# Fitting an antibody Fv to a DUF952 domain-containing protein

An asparagine in a helix of the target lies where the antibody's two chains meet, taking hydrogen bonds from both VH and VL. The target is a DUF952 domain-containing protein from Ascomycota, and around this asparagine it offers acidic side chains, exposed backbone and a patch of leucine and aromatic residues.

Target sequence: MATMSSDESLAPTPLPAHIYKLLPSPPPSPLPPALPVSELDQNDGYIHLSTHTQVPGTASRFFASEKEVWLLKLRYEDVKPHIRWEKSGSGVFPHFYNGLKVGKDKVFDVKGWKKADFAGRDWKEILEEDAWLEA

Starting Fv: VH: EVKLVESGGGLGQPGGSLRLSCATSGFDFESYWMNWARQPPGKALEWLGFIRTEPNGETTEYSASVKGRFTISRDNSQGILYLQMNTLRAEDSATYYCARLLANSDTYWGQGTSVTVSS VL: DVLMTQTPLSLPVSLGDQASISCRFSQSMEEVWGHYYVEWYLQKSGQSPKLLIYKASNRASGVPDRFSGSGSGTDFTLKISRVEAEDLGVYYCFQSLYSPYTFGGGTKLEIK

Co-folded model of the target and the binder:
């Protein structure tokens, strides 16, 4: 049986080079082989991820009350075979179907932000301006 | 093929203890939170609790009906889920199920093991 | 804790009838991504529960299309468009949004 392409009818064109996981608190340091899984990810059976363009809006909408936000950066090519592009609310998001495992073998960079460092600006404004969020 | 097989049921006495096991195969057991539920004869299903994975600290949550009396644990190397039932009561008589509960098609239940608590 | 009420407790039908089962909650079952964490199960006599519907409206693999789930917020419904003999048993709604997770009281679908 031939290996199926990770490109689905809902996948963006072009595919991203990087993909991100939003966290409300710092991940364990150093990163373990498998990070803790949120109840929502556990119940869904996949890890919710975001593209660089989706991160600011997602953070603003769902992390508005958080004083800090953390991002895990992954290379899309490293996870592509396990990504499904699925509708979630009004958008289409990458869902990572890897047995609920993500950790040091897939995450190559981590960055955190504190609202207090940006005069309490909205997360969308803070993150849209940050060059660390690469395509 | 995912399989969940409960064992260890039988006759217990009030105030006594029983330990149930759930042998799993066909999936990466260590990656999933695991659940216990029960059903007294002729009554509704009741969720009892879950245990999180090792990265989440293997912490547990319980229903009020069993909290403080029952303990869920897991052996990730063997793929076995446990329910330690202490201070047994007559109302603990039920069929006990282990389950991998997800909000998707990959939800699985065992066939159950029967526990009867009588004096 | 989330309070839930499943109705009716017993639903007598003739084969080929439409059946409708309701589950209501004391608070919204909507999670932050807009999904509703309400599941429907069927348990036949002597068997383990079998998932029919997840996230309120998605049929699980292998479930016939005569089963449909709907609802939002606090009010959810399972419908069976044409009851067949294999559909008889006890139906449960289940919520997995807030620990402790809870089952409804059950609805016995039985022949008149």
């Amino acid at each position: 049986m031939a290996t199926m392409s990770s490109d689905e009818s809902l996948a963006p064109t072009p595919l991203p080079a990087h993909i991100y996981k939003l966290l409300p608190s710092p991940p364990p340091s150093p990163l373990p082989p498998a990070l803790p899984v949120s109840e929502l990810d556990q119940n869904d059976g996949y890890i919710h991820l975001s593209t660089h363009t989706q991160v600011p809006g997602t953070a603003s909408r769902f992390f508005a009350s958080e004083k800090e936000v953390w991002l895990l950066k992954l290379r899309y090519e490293d996870v592509k075979p396990h990504i499904r592009w699925e509708k979630s609310g009004s958008g289409v998001f990458p869902h990572f179907y890897n047995g609920l495992k993500v950790g040091k073998d897939k995450v190559f960079d981590v960055k955190g932000w504190k609202k207090a460092d940006f005069a309490g600006r909205d997360w969308k404004e803070i993150l849209e301006e940050d060059a660390w969020l690469e395509a | 093929e995912v399989k969940l097989v409960e064992s260890g049921g039988g006759l217990g006495q009030p105030g006594g203890s029983l330990r149930l096991s759930c042998a799993t195969s066909g999936f990466d057991f260590e990656s999933y939170w695991m659940n216990w539920a029960r059903q007294p004869p002729g009554k509704a299903l009741e969720w009892l609790g879950f245990i999180r994975t090792e990265p989440n600290g293997e912490t547990t949550e319980y229903s009020a009906s069993v909290k403080g009396r029952f303990t869920i644990s897991r052996d990730n190397s063997q793929g076995i889920l446990y329910l330690q039932m202490n201070t047994l009561r007559a109302e603990d008589s039920a069929t006990y199920y282990c389950a991998r509960l997800l909000a998707n098609s990959d939800t699985y239940w065992g066939q159950g093991t029967s526990v009867t608590v009588s004096s | 804790d989330v309070l839930m009420t499943q109705t009716p407790l017993s639903l007598p039908v003739s084969l080929g009838d439409q059946a409708s089962i309701s589950c209501r909650f004391s608070q919204s079952m909507e999670e932050v991504w807009g999904h509703y964490y309400v599941e429907w199960y069927l348990q036949k006599s002597g068997q383990s529960p079998k998932l029919l519907i997840y996230k309120a409206s998605n049929r699980a693999s292998g479930v016939p299309d005569r089963f449909s789930g709907s609802g939002s917020g606090t009010d959810f419904t399972l419908k069976i468009s044409r009851v067949e003999a294999e559909d008889l048993g006890v139906y449960y709604c289940f919520q997995s949004l807030y620990s402790p997770y809870t089952f409804g009281g059950g609805t016995k679908l039985e022949i008149k």

All structures and outcomes here come from computation rather than measurement. Numbering runs sequentially along each chain. Binder residues carry the label VH or VL, and unlabelled residues belong to the target. Each variant is compared with the parent sequence, meaning the best design so far.

1. Claim: the variant with VH N56D and VL Y101S is predicted to bind about as well as the parent sequence. True or false? Result: False; it is predicted to bind worse. In CDR-H2, VH N56 rests against P36 and hydrogen-bonds to the V37 backbone, whereas aspartate, which lacks the amide's donor group, only grazes them. In CDR-L3, the short serine gives up the tyrosine's hydrogen bonds to E39 and N43. Either loss could be responsible, and neither substitution is kept.

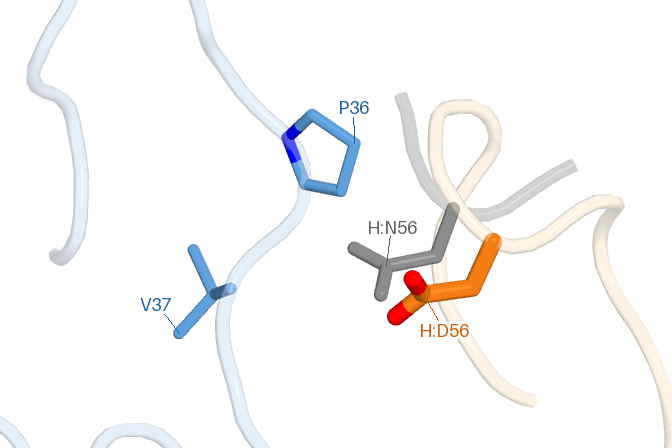
VH N56D beside P36 and V37, with the old side chain gray, the new one orange and target residues blue. Dashes in these pictures mark polar contacts in a single prediction; the text follows the consensus of the predictions, so the two can differ.

2. Does the Fv bind the target better with VL W33F? Result: Yes, predicted binding improves. This CDR-L1 tryptophan lies against H48, T58, F62 and F93. Phenylalanine keeps those neighbours, adds L40 and S88, and forms a backbone-to-backbone hydrogen bond with G89. The smaller ring may let the loop settle more closely, outweighing losses such as the bond from VL H35 to S88. This variant becomes the parent sequence.

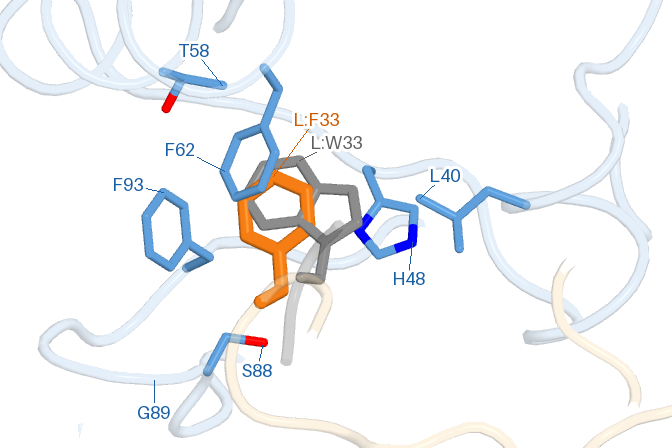
VL W33F among target L40, H48, T58, F62, S88, G89 and F93.

3. Does the variant with VH W33F and VH T53S retain, exceed or fall short of the parent sequence's binding? Result: It is predicted to exceed it. In CDR-H1, phenylalanine loses S38 but still lies against E39 and Q42, keeping the backbone hydrogen bond to Q42. VH position 53 makes no lasting contact before or after. Nearby, VH R52 gains a salt bridge to E39, although VL Y101 lets go of that glutamate and the like-charged VH E61 comes close to it. The new bridge may explain the gain, but neither substitution can be credited alone. Both are carried forward.

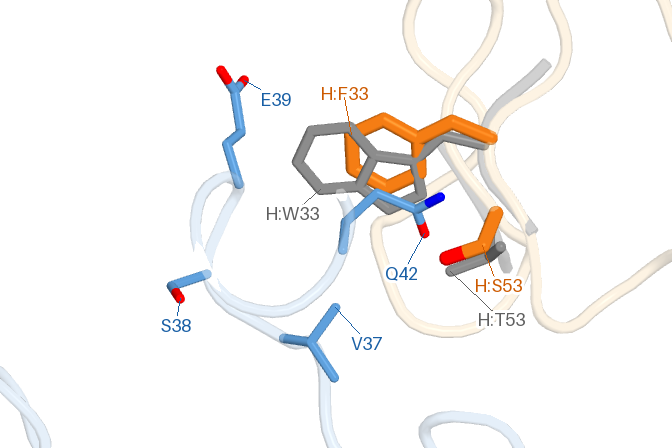
VH W33F and VH T53S with target V37, S38, E39 and Q42.

4. Does binding survive VH A103Y intact? Result: No, it is predicted to weaken. This CDR-H3 alanine hydrogen-bonds to N43, backbone to backbone. Tyrosine preserves that bond and also leans on N43, so the contacts do not explain the decline. The parent sequence keeps its alanine.

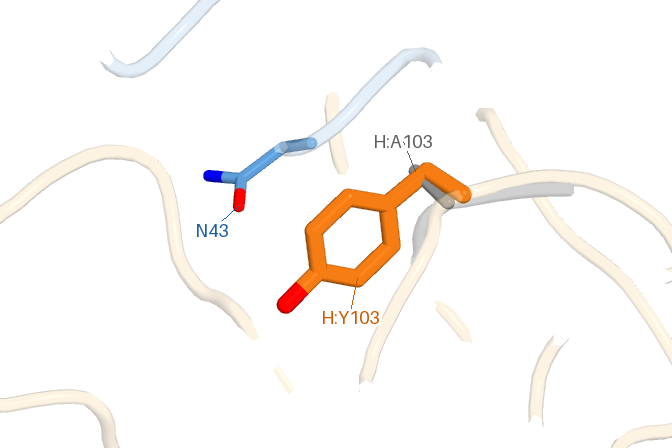
VH A103Y beside target N43.

5. Is VH A103H likely to harm binding? Result: Yes, the prediction is that it does. Like tyrosine, histidine keeps the backbone bond and adds side-chain contact with N43. That different rings both fare worse suggests that bulk carries a cost here, even when no contact is lost.

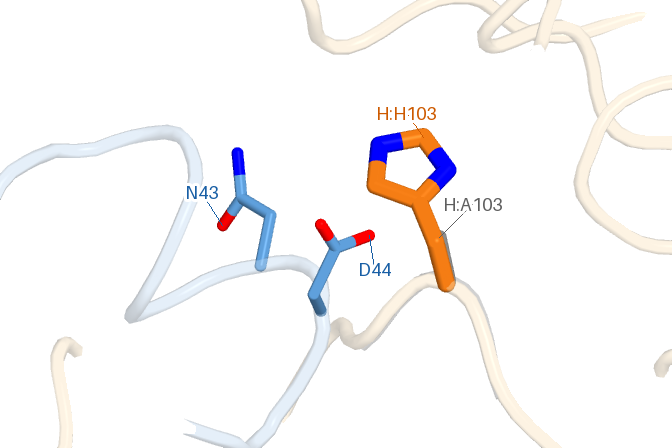
VH A103H with target N43 and D44.

6. With VL Y101E, does the Fv become less sticky toward the target? Result: No, it is predicted to be about equally sticky. The tyrosine's hydrogen bond to N43 disappears, and glutamate only brushes that residue. Meanwhile VL Y37 gains contact with N43 as VH L102 loses it. The tyrosine's bond appears dispensable in this setting, but a tie leaves the parent sequence unchanged.

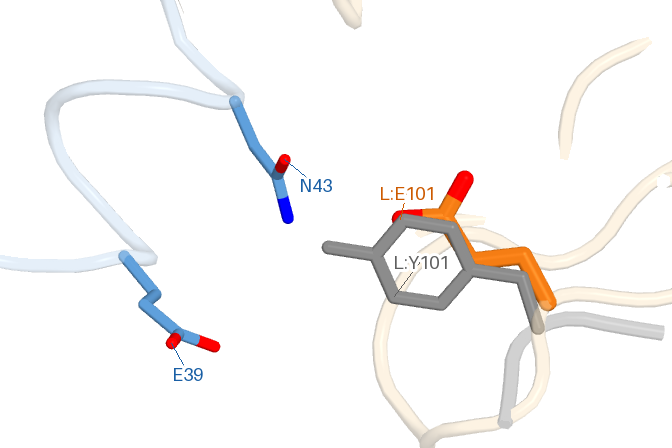
VL Y101E with target E39 and N43.

7. Claim: the variant with VH N56M and VH A103W is expected to bind about as well as the parent sequence. True or false? Result: False; its predicted binding is far worse. Methionine touches P36 and V37 but cannot replace the asparagine's hydrogen bond to the V37 backbone. Tryptophan keeps the backbone bond to N43 and spreads across L40, N43 and D44, while VL Y37 loses its hold on D44 and VL Y101 its bond to N43. The large ring plausibly crowds these VL tyrosines, though each substitution's share of the damage is unknown.

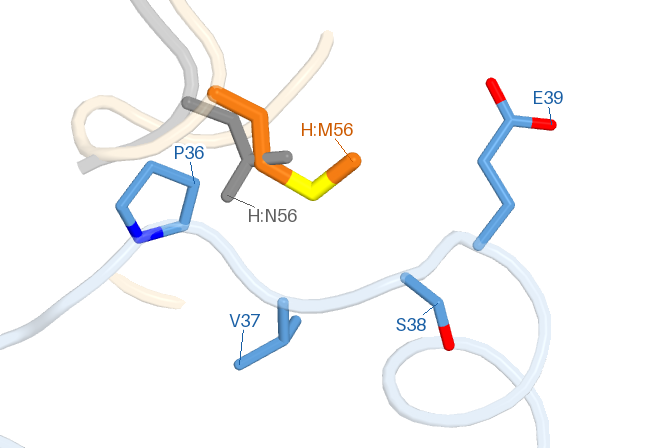
VH N56M alongside target P36, V37, S38 and E39.

8. Does the Fv bind better with VL S96L? Result: No, computed binding is about the same. This CDR-L3 residue hydrogen-bonds to N43 through its backbone, which leucine can do as well as serine. The longer side chain also touches N43, to no evident benefit, and serine stays.

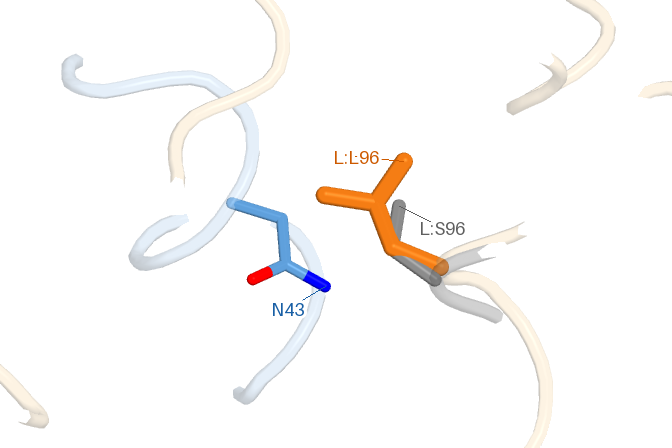
VL S96L beside target N43.

9. Does the VH F50Y variant retain, exceed or fall short of the parent sequence's binding? Result: It is predicted to retain it. The CDR-H2 phenylalanine hardly reaches E39, whereas tyrosine lies against it and offers a hydrogen bond, and VL Y101 bonds to it again. In exchange, E39 loses its salt bridge with VH R52 and its contact with VH F33. This looks like an even trade of partners, and it is not adopted.

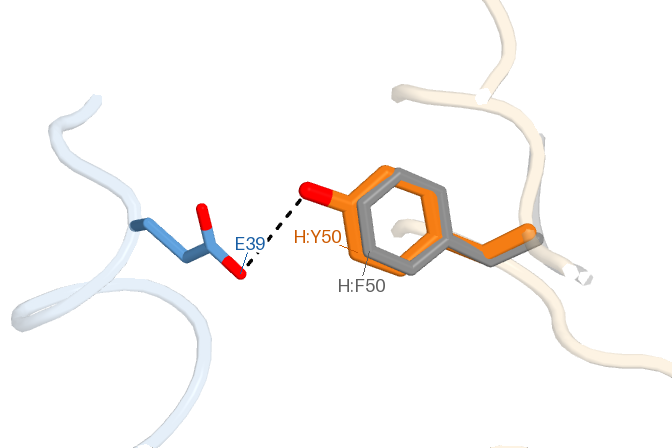
VH F50Y beside target E39.

10. Does binding survive VH F33R intact? Result: Yes, predicted binding is intact. Arginine keeps the packing and backbone bond at Q42, replaces the ring's contact on E39 with a salt bridge, and hydrogen-bonds to N43. The cost of drawing a charged group out of water may offset these polar gains. Phenylalanine remains in the parent sequence.

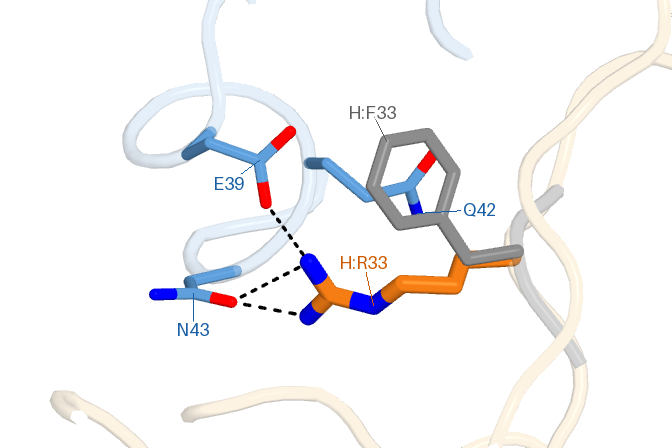
VH F33R with target E39, Q42 and N43.

11. Is the pair VH F33I and VL V32L likely to harm binding? Result: Yes, weaker binding is expected. Isoleucine holds on to Q42 but no longer reaches E39. In CDR-L1, leucine touches F62 where valine touched L40, and the neighbouring VL F33 loses its backbone bond to S88. With both chains disturbed, this variant cannot show which substitution is responsible.

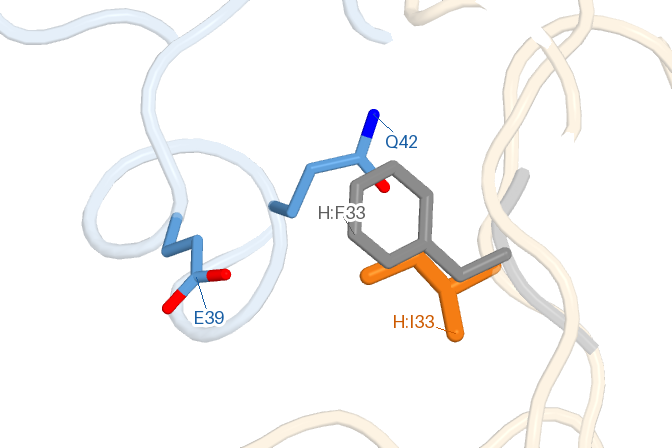
VH F33I with target E39 and Q42.

12. With VH R52Q and VL F33L, does the Fv become less sticky? Result: Yes, it is modelled as less sticky. Glutamine trades the E39 salt bridge for a hydrogen bond to Q42, and VH F33 loses its E39 contact and its backbone bond to Q42. Leucine keeps L40, F62 and the bond to S88, but gives up H48, T58 and the bond to G89. The missing charge, the missing ring or both could account for the decline.

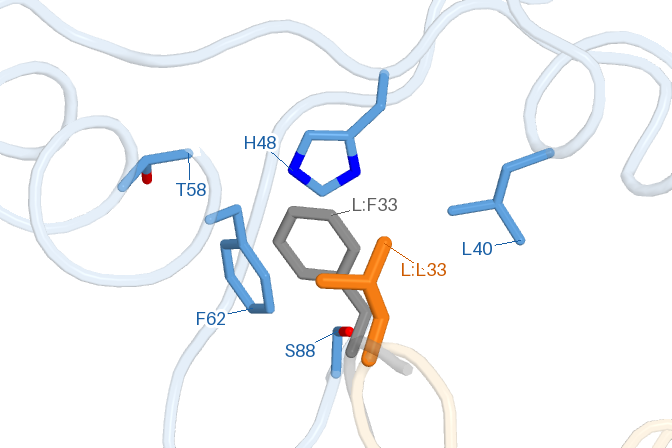
VL F33L among target L40, H48, T58, F62 and S88.

13. Claim: the VL S61Y variant and the parent sequence are expected to bind about equally. True or false? Result: True, according to the prediction. Neither serine nor tyrosine at this CDR-L2 position stays in contact with the target, so the added ring presumably has nothing to act on. It is not kept.

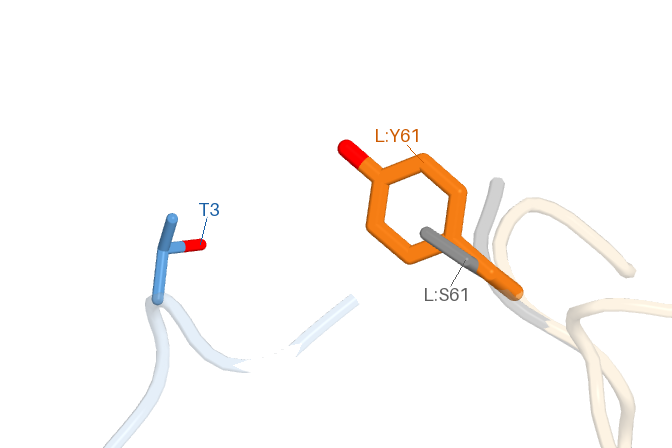
VL S61Y shown with target T3.

14. Does the Fv bind better with VH N104V and VL S96A? Result: No, predicted binding is worse. In CDR-H3, VH N104 hydrogen-bonds to the D44 backbone, while the nonpolar valine can only rest against D44. The VL alanine preserves serine's backbone bond to N43, although VL Y101 loses its own bond there. The missing asparagine is the likelier cause, but the pair does not isolate it.

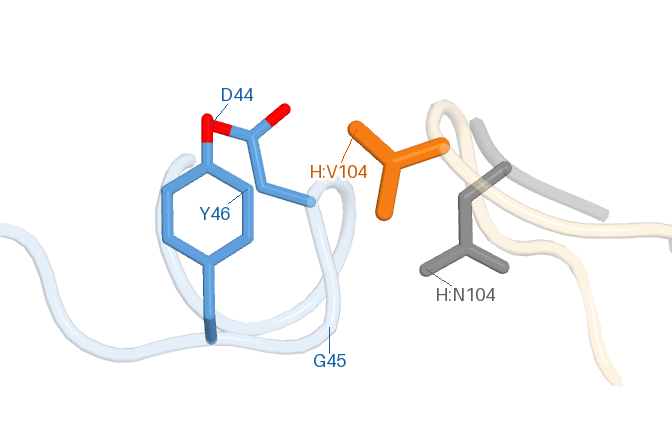
VH N104V with target D44, G45 and Y46.

15. Does the VH N104Y variant retain, exceed or fall short of the parent sequence's binding? Result: It is predicted to fall short. Tyrosine forms a hydrogen bond to R84 in place of the one to the D44 backbone, and VH A103 gains packing against N43. Valine and tyrosine both forfeit the same bond, which suggests that the short amide is well matched to this stretch of backbone.

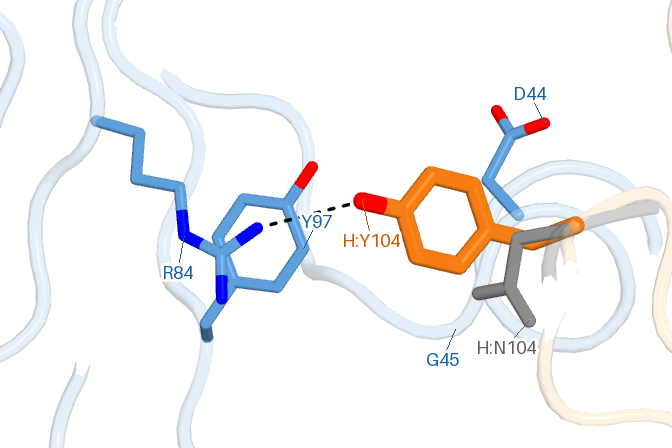
VH N104Y with target D44, G45, R84 and Y97.

16. Does binding survive VH S31A intact? Result: Yes, it is computed to be about the same. The CDR-H1 serine only skims Q42, G99, L100 and K101. Alanine settles against K101, and VH E30 gains a salt bridge to that lysine. Such contacts with a flexible side chain may be worth little, and the parent sequence stands.

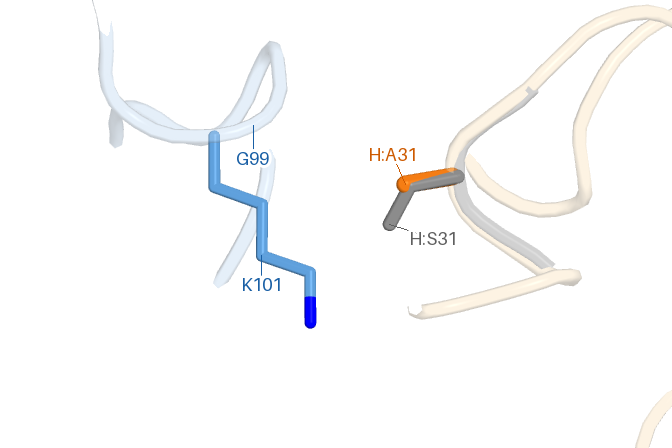
VH S31A with target G99 and K101.

17. Is VH F33I on its own likely to harm binding? Result: Yes, it is predicted to be harmful. Isoleucine still touches Q42 but loses the backbone bond to it and the contact with E39. Elsewhere, VH L102 slips off N43 and VL F33 off H48. Both isoleucine variants miss E39, which tryptophan, phenylalanine and arginine can all reach, so a short, branched side chain seems poorly suited here.

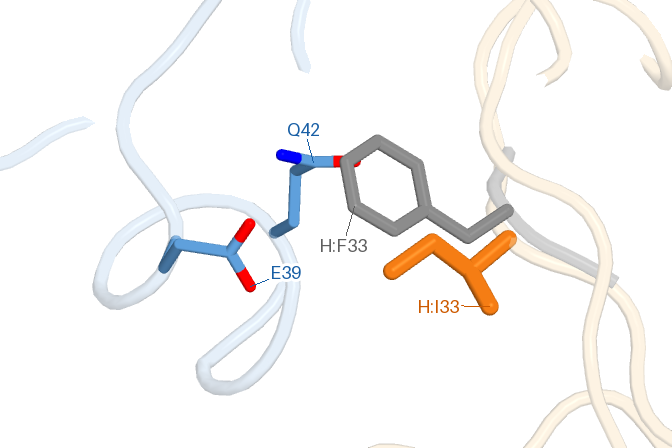
The single substitution VH F33I beside target E39 and Q42.

The best design overall is variant 3, which carries VL W33F, VH W33F and VH T53S. It is predicted to bind far better than the starting Fv, and its interface is modelled with confidence.

Final Fv: VH: EVKLVESGGGLGQPGGSLRLSCATSGFDFESYFMNWARQPPGKALEWLGFIRSEPNGETTEYSASVKGRFTISRDNSQGILYLQMNTLRAEDSATYYCARLLANSDTYWGQGTSVTVSS VL: DVLMTQTPLSLPVSLGDQASISCRFSQSMEEVFGHYYVEWYLQKSGQSPKLLIYKASNRASGVPDRFSGSGSGTDFTLKISRVEAEDLGVYYCFQSLYSPYTFGGGTKLEIK

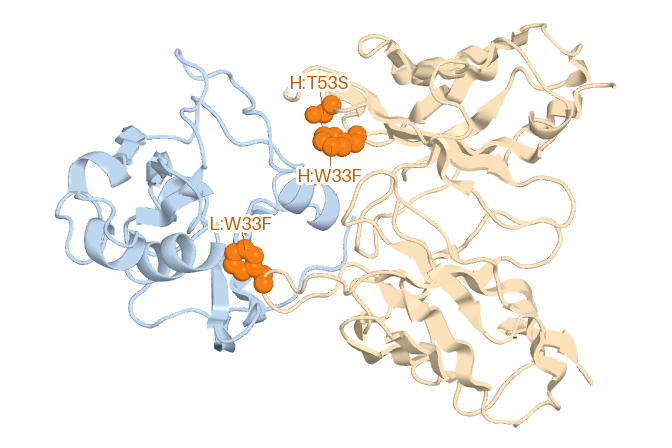
The whole final complex, with the target pale blue, the binder pale orange and the side chains that differ from the start as orange spheres.

What does this target want from a binder? At N43 and D44, the predictions favor closely fitted polar contacts. The backbones of VH A103 and VL S96 bond to N43, VH N104 bonds to the D44 backbone, and VL Y37 and VL K55 meet D44 with a hydrogen bond and a salt bridge. The preferred side chains are a small one at VH 103 and asparagine at VH 104.

On the patch formed by L40, H48, T58 and F62, the predictions favor phenylalanine over tryptophan at VL 33, the only gain traced to a single substitution. At E39 and Q42, they favor a VH 33 side chain able to reach both, such as phenylalanine or arginine, along with a polar partner for E39, such as VH R52 or a tyrosine at VH 50. VH N56 seems worth keeping for its bond to V37, although its replacements, like that of VH R52, are tested only in pairs. VH D28 supplies a salt bridge to K101 whose importance is untested.

The predictions argue against rings at VH 103, isoleucine at VH 33 and giving up the bond from VH N104. They tolerate the single substitutions tried at VH 31, VL 61, VL 96 and VL 101, and they repeatedly suggest that an added contact need not improve predicted binding.